Designing a nanobody against an IS200/IS605 family transposase

The target is an IS200/IS605 family transposase from uncultured Draconibacterium sp.: MSYTRILIHCVWTTKDRKRTILPVIRKELIQHFIEYANAKEIHLLEVNVWENHCHALISLGRNQTIAEIMRMMKGESSHWLNNSGKLPFKFLWQDDYYAVSVSESHMKAVYRYITGQEVHHKKMSWEEELNLFLAKYPNS

The starting nanobody, numbered sequentially rather than by an antibody scheme: EVQLVESGGGQVETGGSLRLSCQASGSTFEDYTMAWFRQRPGKEREFVATIYSDGGDTTYGSSVKGRFTISRDNAKSTVYLQMNSLKPEDTAVYYCYADTPSRSSWGQGTQVTVSS

This is the structural model for those sequences.
Amino acid sequence: MSYTRILIHCVWTTKDRKRTILPVIRKELIQHFIEYANAKEIHLLEVNVWENHCHALISLGRNQTIAEIMRMMKGESSHWLNNSGKLPFKFLWQDDYYAVSVSESHMKAVYRYITGQEVHHKKMSWEEELNLFLAKYPNS
Amino acid sequence: EVQLVESGGGQVETGGSLRLSCQASGSTFEDYTMAWFRQRPGKEREFVATIYSDGGDTTYGSSVKGRFTISRDNAKSTVYLQMNSLKPEDTAVYYCYADTPSRSSWGQGTQVTVSS
């Protein structure tokens, strides 16, 4: 039996980075991602959302692709948000996403970053932190 | 951690106005996105309005848009809800809510009763 351990840090944003993840839906959206991932056998280790973006840490299964996981999670959640009746506008994700591998030794640092455990970073907004993250991974 | 205390609830006639206040203490208020929710009798808690920490973006639930106004005063660590043209269906317990990526907090609620 083959053993795989492939950890991926995924980031995606709302359309044009508009601040559309309102407080009314943020906690429910997190829970919805967790439930949906479980139902689809996506091993979601951690997820958080704030204002205009999401971070997820995923353990990639042997028969899964990142492209399929992102399509499933983004597509289903936008449908769910738009049918929730809780947003006063149409919700859209940006098409693109970022996905980068994470070593096992870096897993705790990524987990702390995703959960927002850096409460002392008030000198830098979450948007500024997002921009630093994106600059660190110049995917080109 | 932030503590939130709502005030300004009470009884008012249909068509009247009330101004709710929510005083925050115990944390840096300017870091929080603030919101109002309400729970009508026998119903789930529902979204009323939100205001981001910079005061620039506000969003309202469809049933209150045009009648209610959310505002904040970061110097006083206070968020307000000005409620105009009140209707009996606005009768509810109104809750203040404070949110950050890692922490969130609810107030205890204040009763608003709109009589015919």

Every structure and change in binding described here is computed, not measured.

1. The first variant is Thr100Ser, in CDR3, where the threonine's backbone hydrogen-bonds to target Arg26. Predicted binding improves. Serine keeps that bond, so the contacts do not explain the gain, though losing a branched side chain may ease the loop's fit. This variant becomes the baseline.

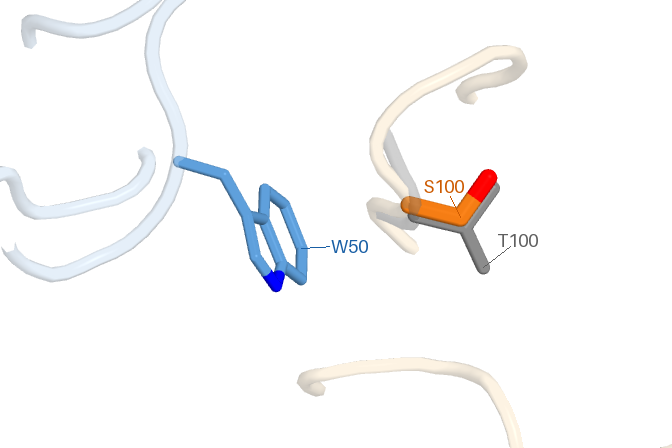
Thr100Ser beside target Trp50, with the old side chain gray, the new one orange and the target blue. Only one of the repeated predictions is pictured each time, with dashes for its possible hydrogen bonds; the description keeps to bonds found in a majority of the models.

2. In Ala35Val + Tyr97Leu + Ser104Thr, the original alanine and tyrosine rest against target Pro23, and the serine hydrogen-bonds to target Lys27. With these replacements, the binder is expected to bind far less tightly. No reliable bound structure emerges. Both contact sites may be disturbed, but their effects cannot be separated.

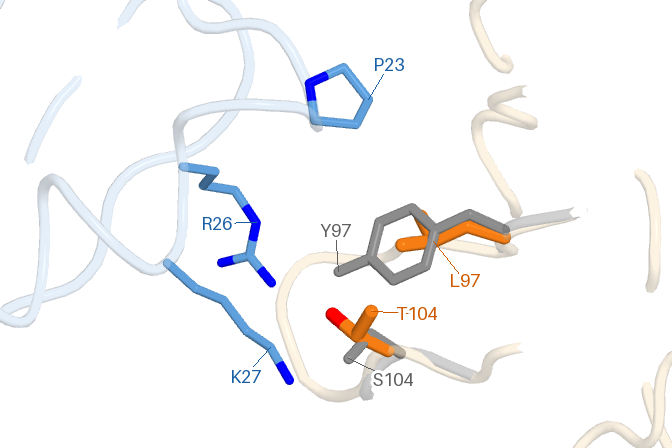
Tyr97Leu and Ser104Thr overlaid on the baseline pose, near target Pro23, Arg26 and Lys27.

3. Consider Tyr52Phe + Tyr97His + Ser100Gly. In CDR2, Tyr52 lies against target Arg19 and Glu51 and hydrogen-bonds to the Arg19 backbone; Tyr97 meets target Pro23, and Ser100 bonds to target Arg26. The combination worsens modelled binding. Phe52 trades its hydrogen bond for contact with target Leu22, while His97 and Gly100 only graze the target. Binder Thr33 and Asp99 lose contact with target Trp50, and Pro101 loses its bond to target Asn48, suggesting a looser fit around CDR3.

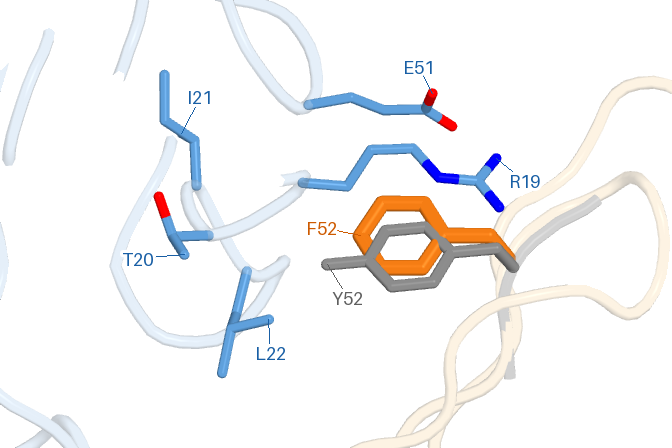
Tyr52Phe with target Arg19, Leu22 and Glu51.

4. Ser100Asp + Pro101Ile replaces the serine bonded to target Arg26 and a proline that nestles against target Trp50 and Trp126, its backbone bonding to target Asn48. Probably, the pair leaves the binder holding the target far less tightly, and the prediction yields no dependable pose. Removing proline's ring may cost the loop its shape, although the aspartate could also contribute.

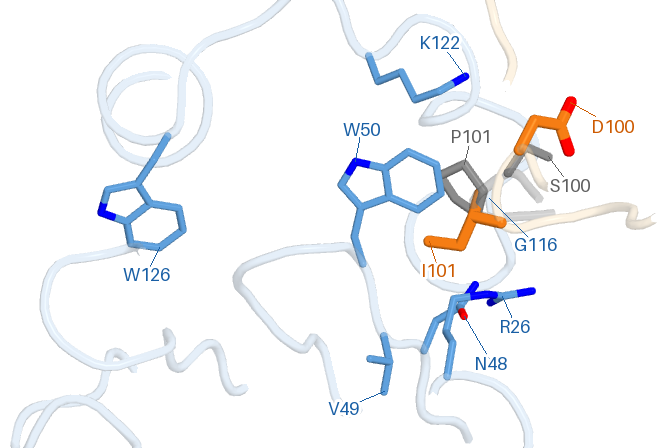
Ser100Asp and Pro101Ile among target Arg26, Asn48, Trp50 and Trp126.

5. Asp99His + Ser104Leu changes the partners of neighbouring basic residues: Asp99 forms a salt bridge with target Arg26 and touches target Trp50, while Ser104 bonds to target Lys27. The computed verdict on binding: greatly worsened. The binder cannot be placed with confidence, plausibly because histidine lacks the negative charge and leucine lacks the hydroxyl.

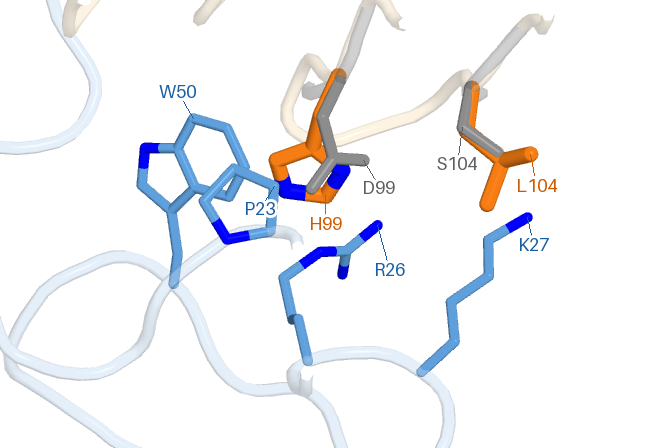
Asp99His and Ser104Leu overlaid on the baseline pose, near target Pro23, Arg26, Lys27 and Trp50.

6. Pro101Leu changes only the proline that meets target Trp50, Trp126 and Asn48. From what the model says, it likely diminishes binding. Leucine still reaches both tryptophans, but its backbone bonds to target Arg26 instead of Asn48, and binder Thr33 loses target Trp50. Hydrophobicity alone seems insufficient here; proline's shape and rigidity may matter too.

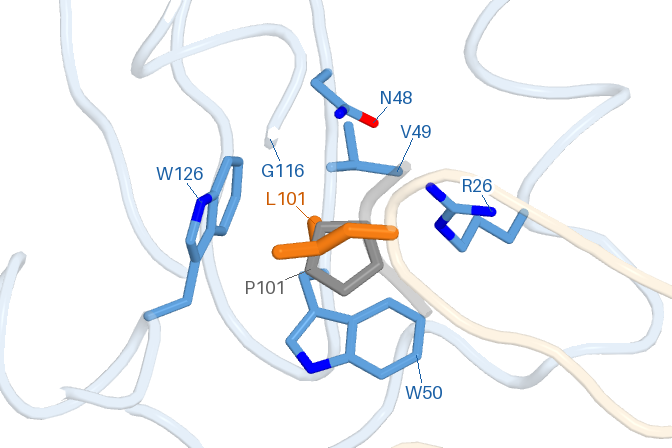
Pro101Leu with target Arg26, Asn48, Trp50 and Trp126.

7. Ser100His + Pro101Ser again alters the residues facing target Arg26 and the two tryptophans. Predicted binding deteriorates sharply, leaving no trustworthy contacts to inspect. A small polar serine is probably a poor substitute for proline against aromatic rings, and histidine may crowd position 100.

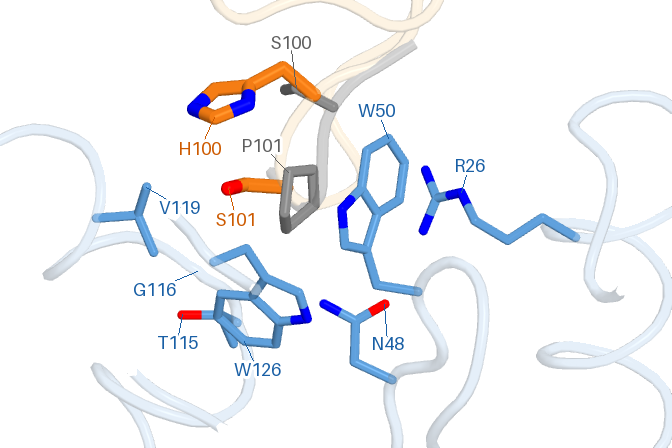
Ser100His and Pro101Ser overlaid on the baseline pose, near target Arg26, Asn48, Trp50 and Trp126.

8. In Tyr52Ser + Asp57Ser + Arg103Gly, the original tyrosine and aspartate both lie against target Arg19, the aspartate forming a salt bridge, while binder Arg103 merely brushes target His120. This variant is expected to bind much less tightly. Its pose is unresolved; a reasonable inference is that two serines cannot supply the aromatic surface and negative charge that suit Arg19.

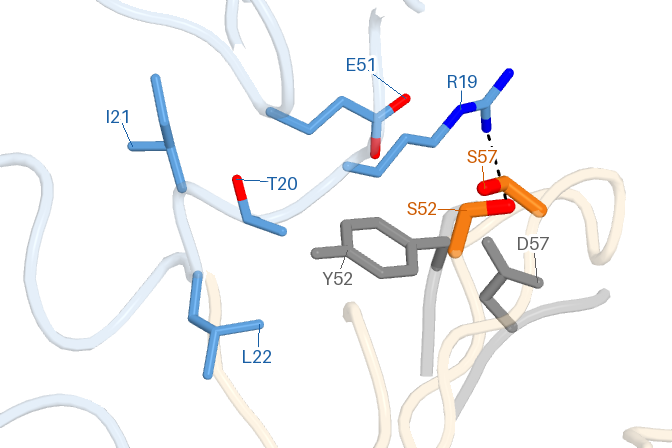
Tyr52Ser and Asp57Ser with target Arg19, Leu22 and Glu51.

9. Now take Tyr52Arg + Asp57Tyr + Ser104Asp, which replaces the same partners of target Arg19 and the serine bonded to target Lys27. It greatly worsens modelled binding, and no convincing complex forms. Adding a positive charge near Arg19 while removing a negative one may cause repulsion. Asp104 could in principle pair with Lys27, but its own effect is hidden here.

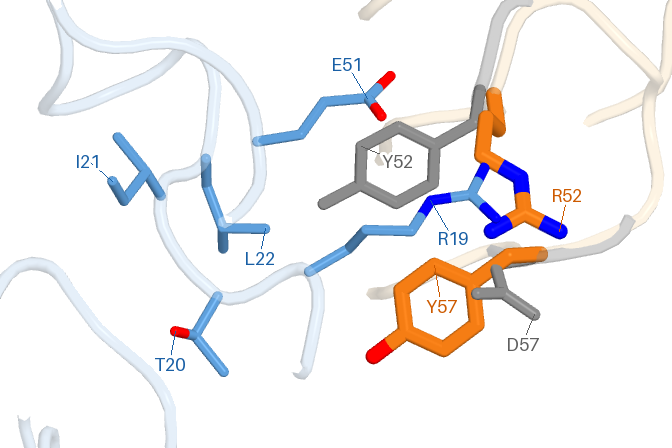
Tyr52Arg and Asp57Tyr overlaid on the baseline pose, near target Arg19, Leu22 and Glu51.

10. Ser104Gly changes only the hydrogen-bonding partner of target Lys27. By prediction, it probably leaves the binder attached far less tightly, with no reliable pose. This isolates position 104 as sensitive. Glycine both removes the hydroxyl and frees the backbone, and either could be responsible.

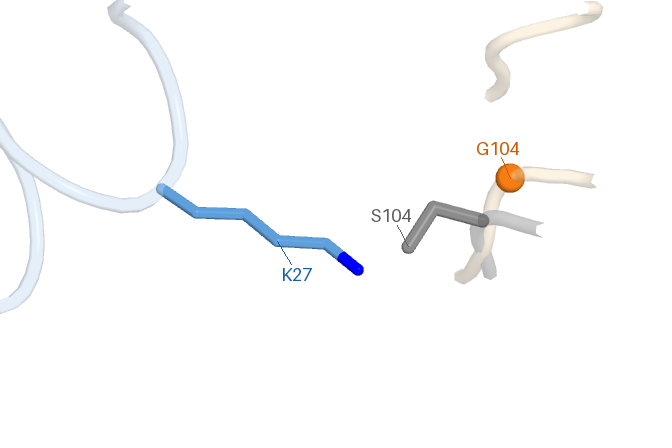
Ser104Gly beside target Lys27.

11. Tyr52Phe + Ser102Leu + Arg103Ser replaces the tyrosine at target Arg19 and Glu51, a serine skimming target Thr115 and Gly116, and the arginine brushing target His120. The computed verdict on binding: improved. Leu102 settles against target Gly116, Gln117 and His120, Phe52 again exchanges its hydrogen bond for contact with target Leu22, and Ser103 makes no lasting contact. Binder Asp99 gains packing against target Pro23 and Arg26, although Pro101 loses its bond to target Asn48. Leucine's larger surface is a plausible cause, but no replacement is tested alone. All three enter the baseline.

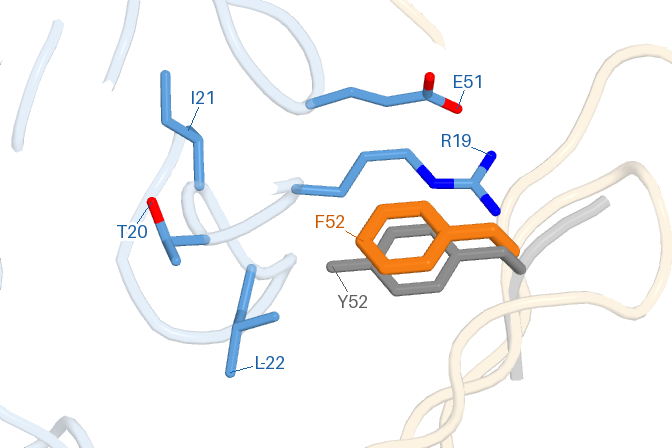
Tyr52Phe near target Arg19, Leu22 and Glu51.

12. Phe52Leu exchanges the ring lying against target Arg19, Leu22 and Glu51 for a branched aliphatic group. According to the model, it likely diminishes binding severely, and the bound arrangement becomes uncertain. Since tyrosine and phenylalanine both support a defined interface, the position appears to need a flat aromatic face, a common partner for arginine.

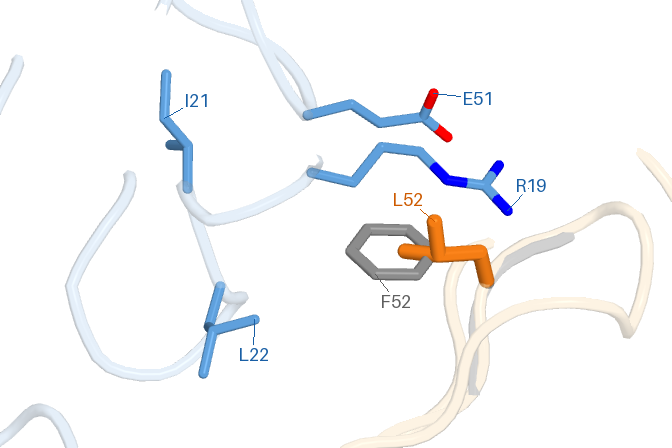
Phe52Leu overlaid on the baseline pose, near target Arg19, Leu22 and Glu51.

13. Thr50Ile + Tyr97Ser + Leu102Gly alters two residues touching target Pro23, along with the leucine against target Gly116, Gln117 and His120. Predicted binding deteriorates steeply, with no dependable structure. Shrinking positions 97 and 102 presumably removes packing at two separate patches, while the isoleucine's role remains unknown.

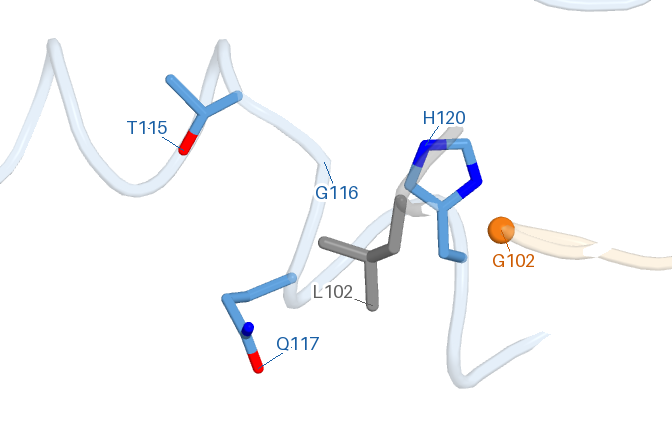
Leu102Gly with target Thr115, Gly116, Gln117 and His120.

14. Thr28Asp puts a negative charge at a CDR1 position that has no persistent target contact. With it, the binder is expected to bind about as tightly as before. The aspartate only grazes target His120, apparently too little to matter, and the baseline keeps threonine.

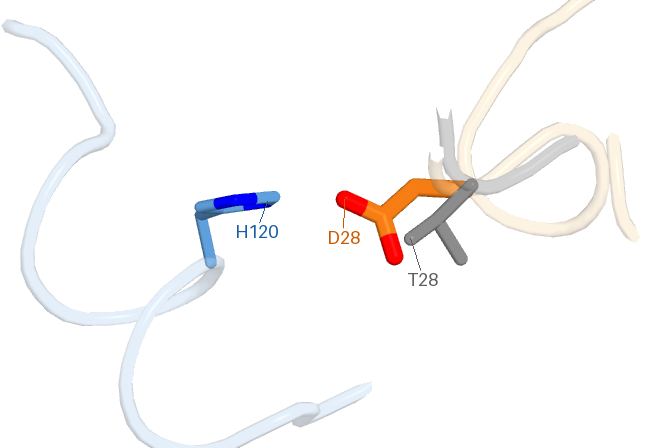
Thr28Asp beside target His120.

15. Consider Thr28Asp + Thr58Pro, which replaces threonines in CDR1 and CDR2, neither steadily touching the target. The pair improves modelled binding and is kept. Asp28 now forms a salt bridge with target Lys123, while Pro58 makes no stable contact. Binder Thr50 gains contact with target Leu22, and Asp57 loses packing against target Arg19 but retains its salt bridge. Because Thr28Asp alone changes little, proline seems to contribute indirectly, perhaps by stiffening CDR2 and adjusting how the binder sits. Whether it would help without Asp28 is untested.

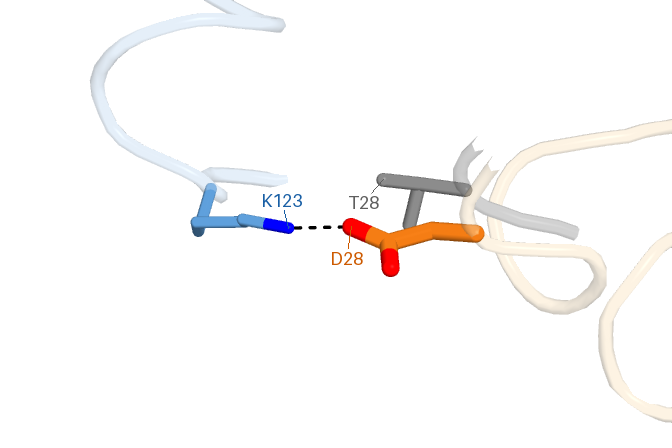
Thr28Asp beside target Lys123.

The best design overall is this last variant, which carries Thr28Asp + Tyr52Phe + Thr58Pro + Thr100Ser + Ser102Leu + Arg103Ser and is predicted to bind far better than the starting nanobody.

Its sequence: EVQLVESGGGQVETGGSLRLSCQASGSDFEDYTMAWFRQRPGKEREFVATIFSDGGDPTYGSSVKGRFTISRDNAKSTVYLQMNSLKPEDTAVYYCYADSPLSSSWGQGTQVTVSS

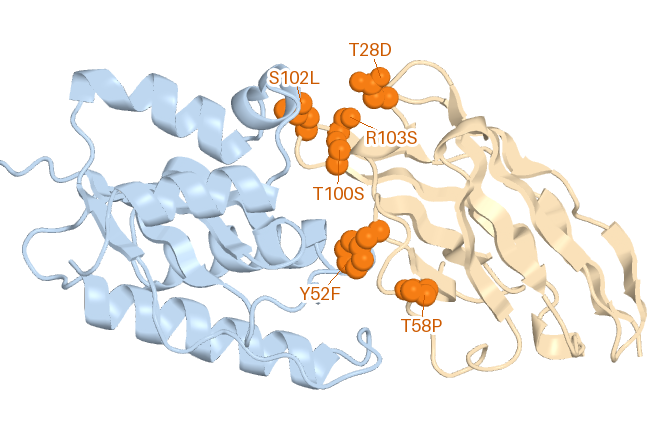
The whole final complex, with the target pale blue, the binder pale orange and the side chains that differ from the start as orange spheres.

The predictions favor a binder that meets this target's basic residues with acidic or polar partners: Asp54 and Asp57 for target Arg19, Asp99 for target Arg26, Ser104 for target Lys27 and, when accompanied by Pro58, Asp28 for target Lys123. They also favor close packing around target Leu22, Pro23 and Val24, supplied by binder Thr33, Ala35, Thr50, Thr59 and Tyr97 together with framework Phe37 and Phe47. Position 52 does best with an aromatic ring, position 100 with serine, and position 101 with proline against the target's tryptophans. Leucine at 102 adds contact near target His120, though its benefit is seen only in combination.

The clearest things to avoid, each tested alone, are leucine at 52 or 101 and glycine at 104. Less directly, the combined variants argue against removing the negative charge at 57 or 99 and against shrinking Tyr97.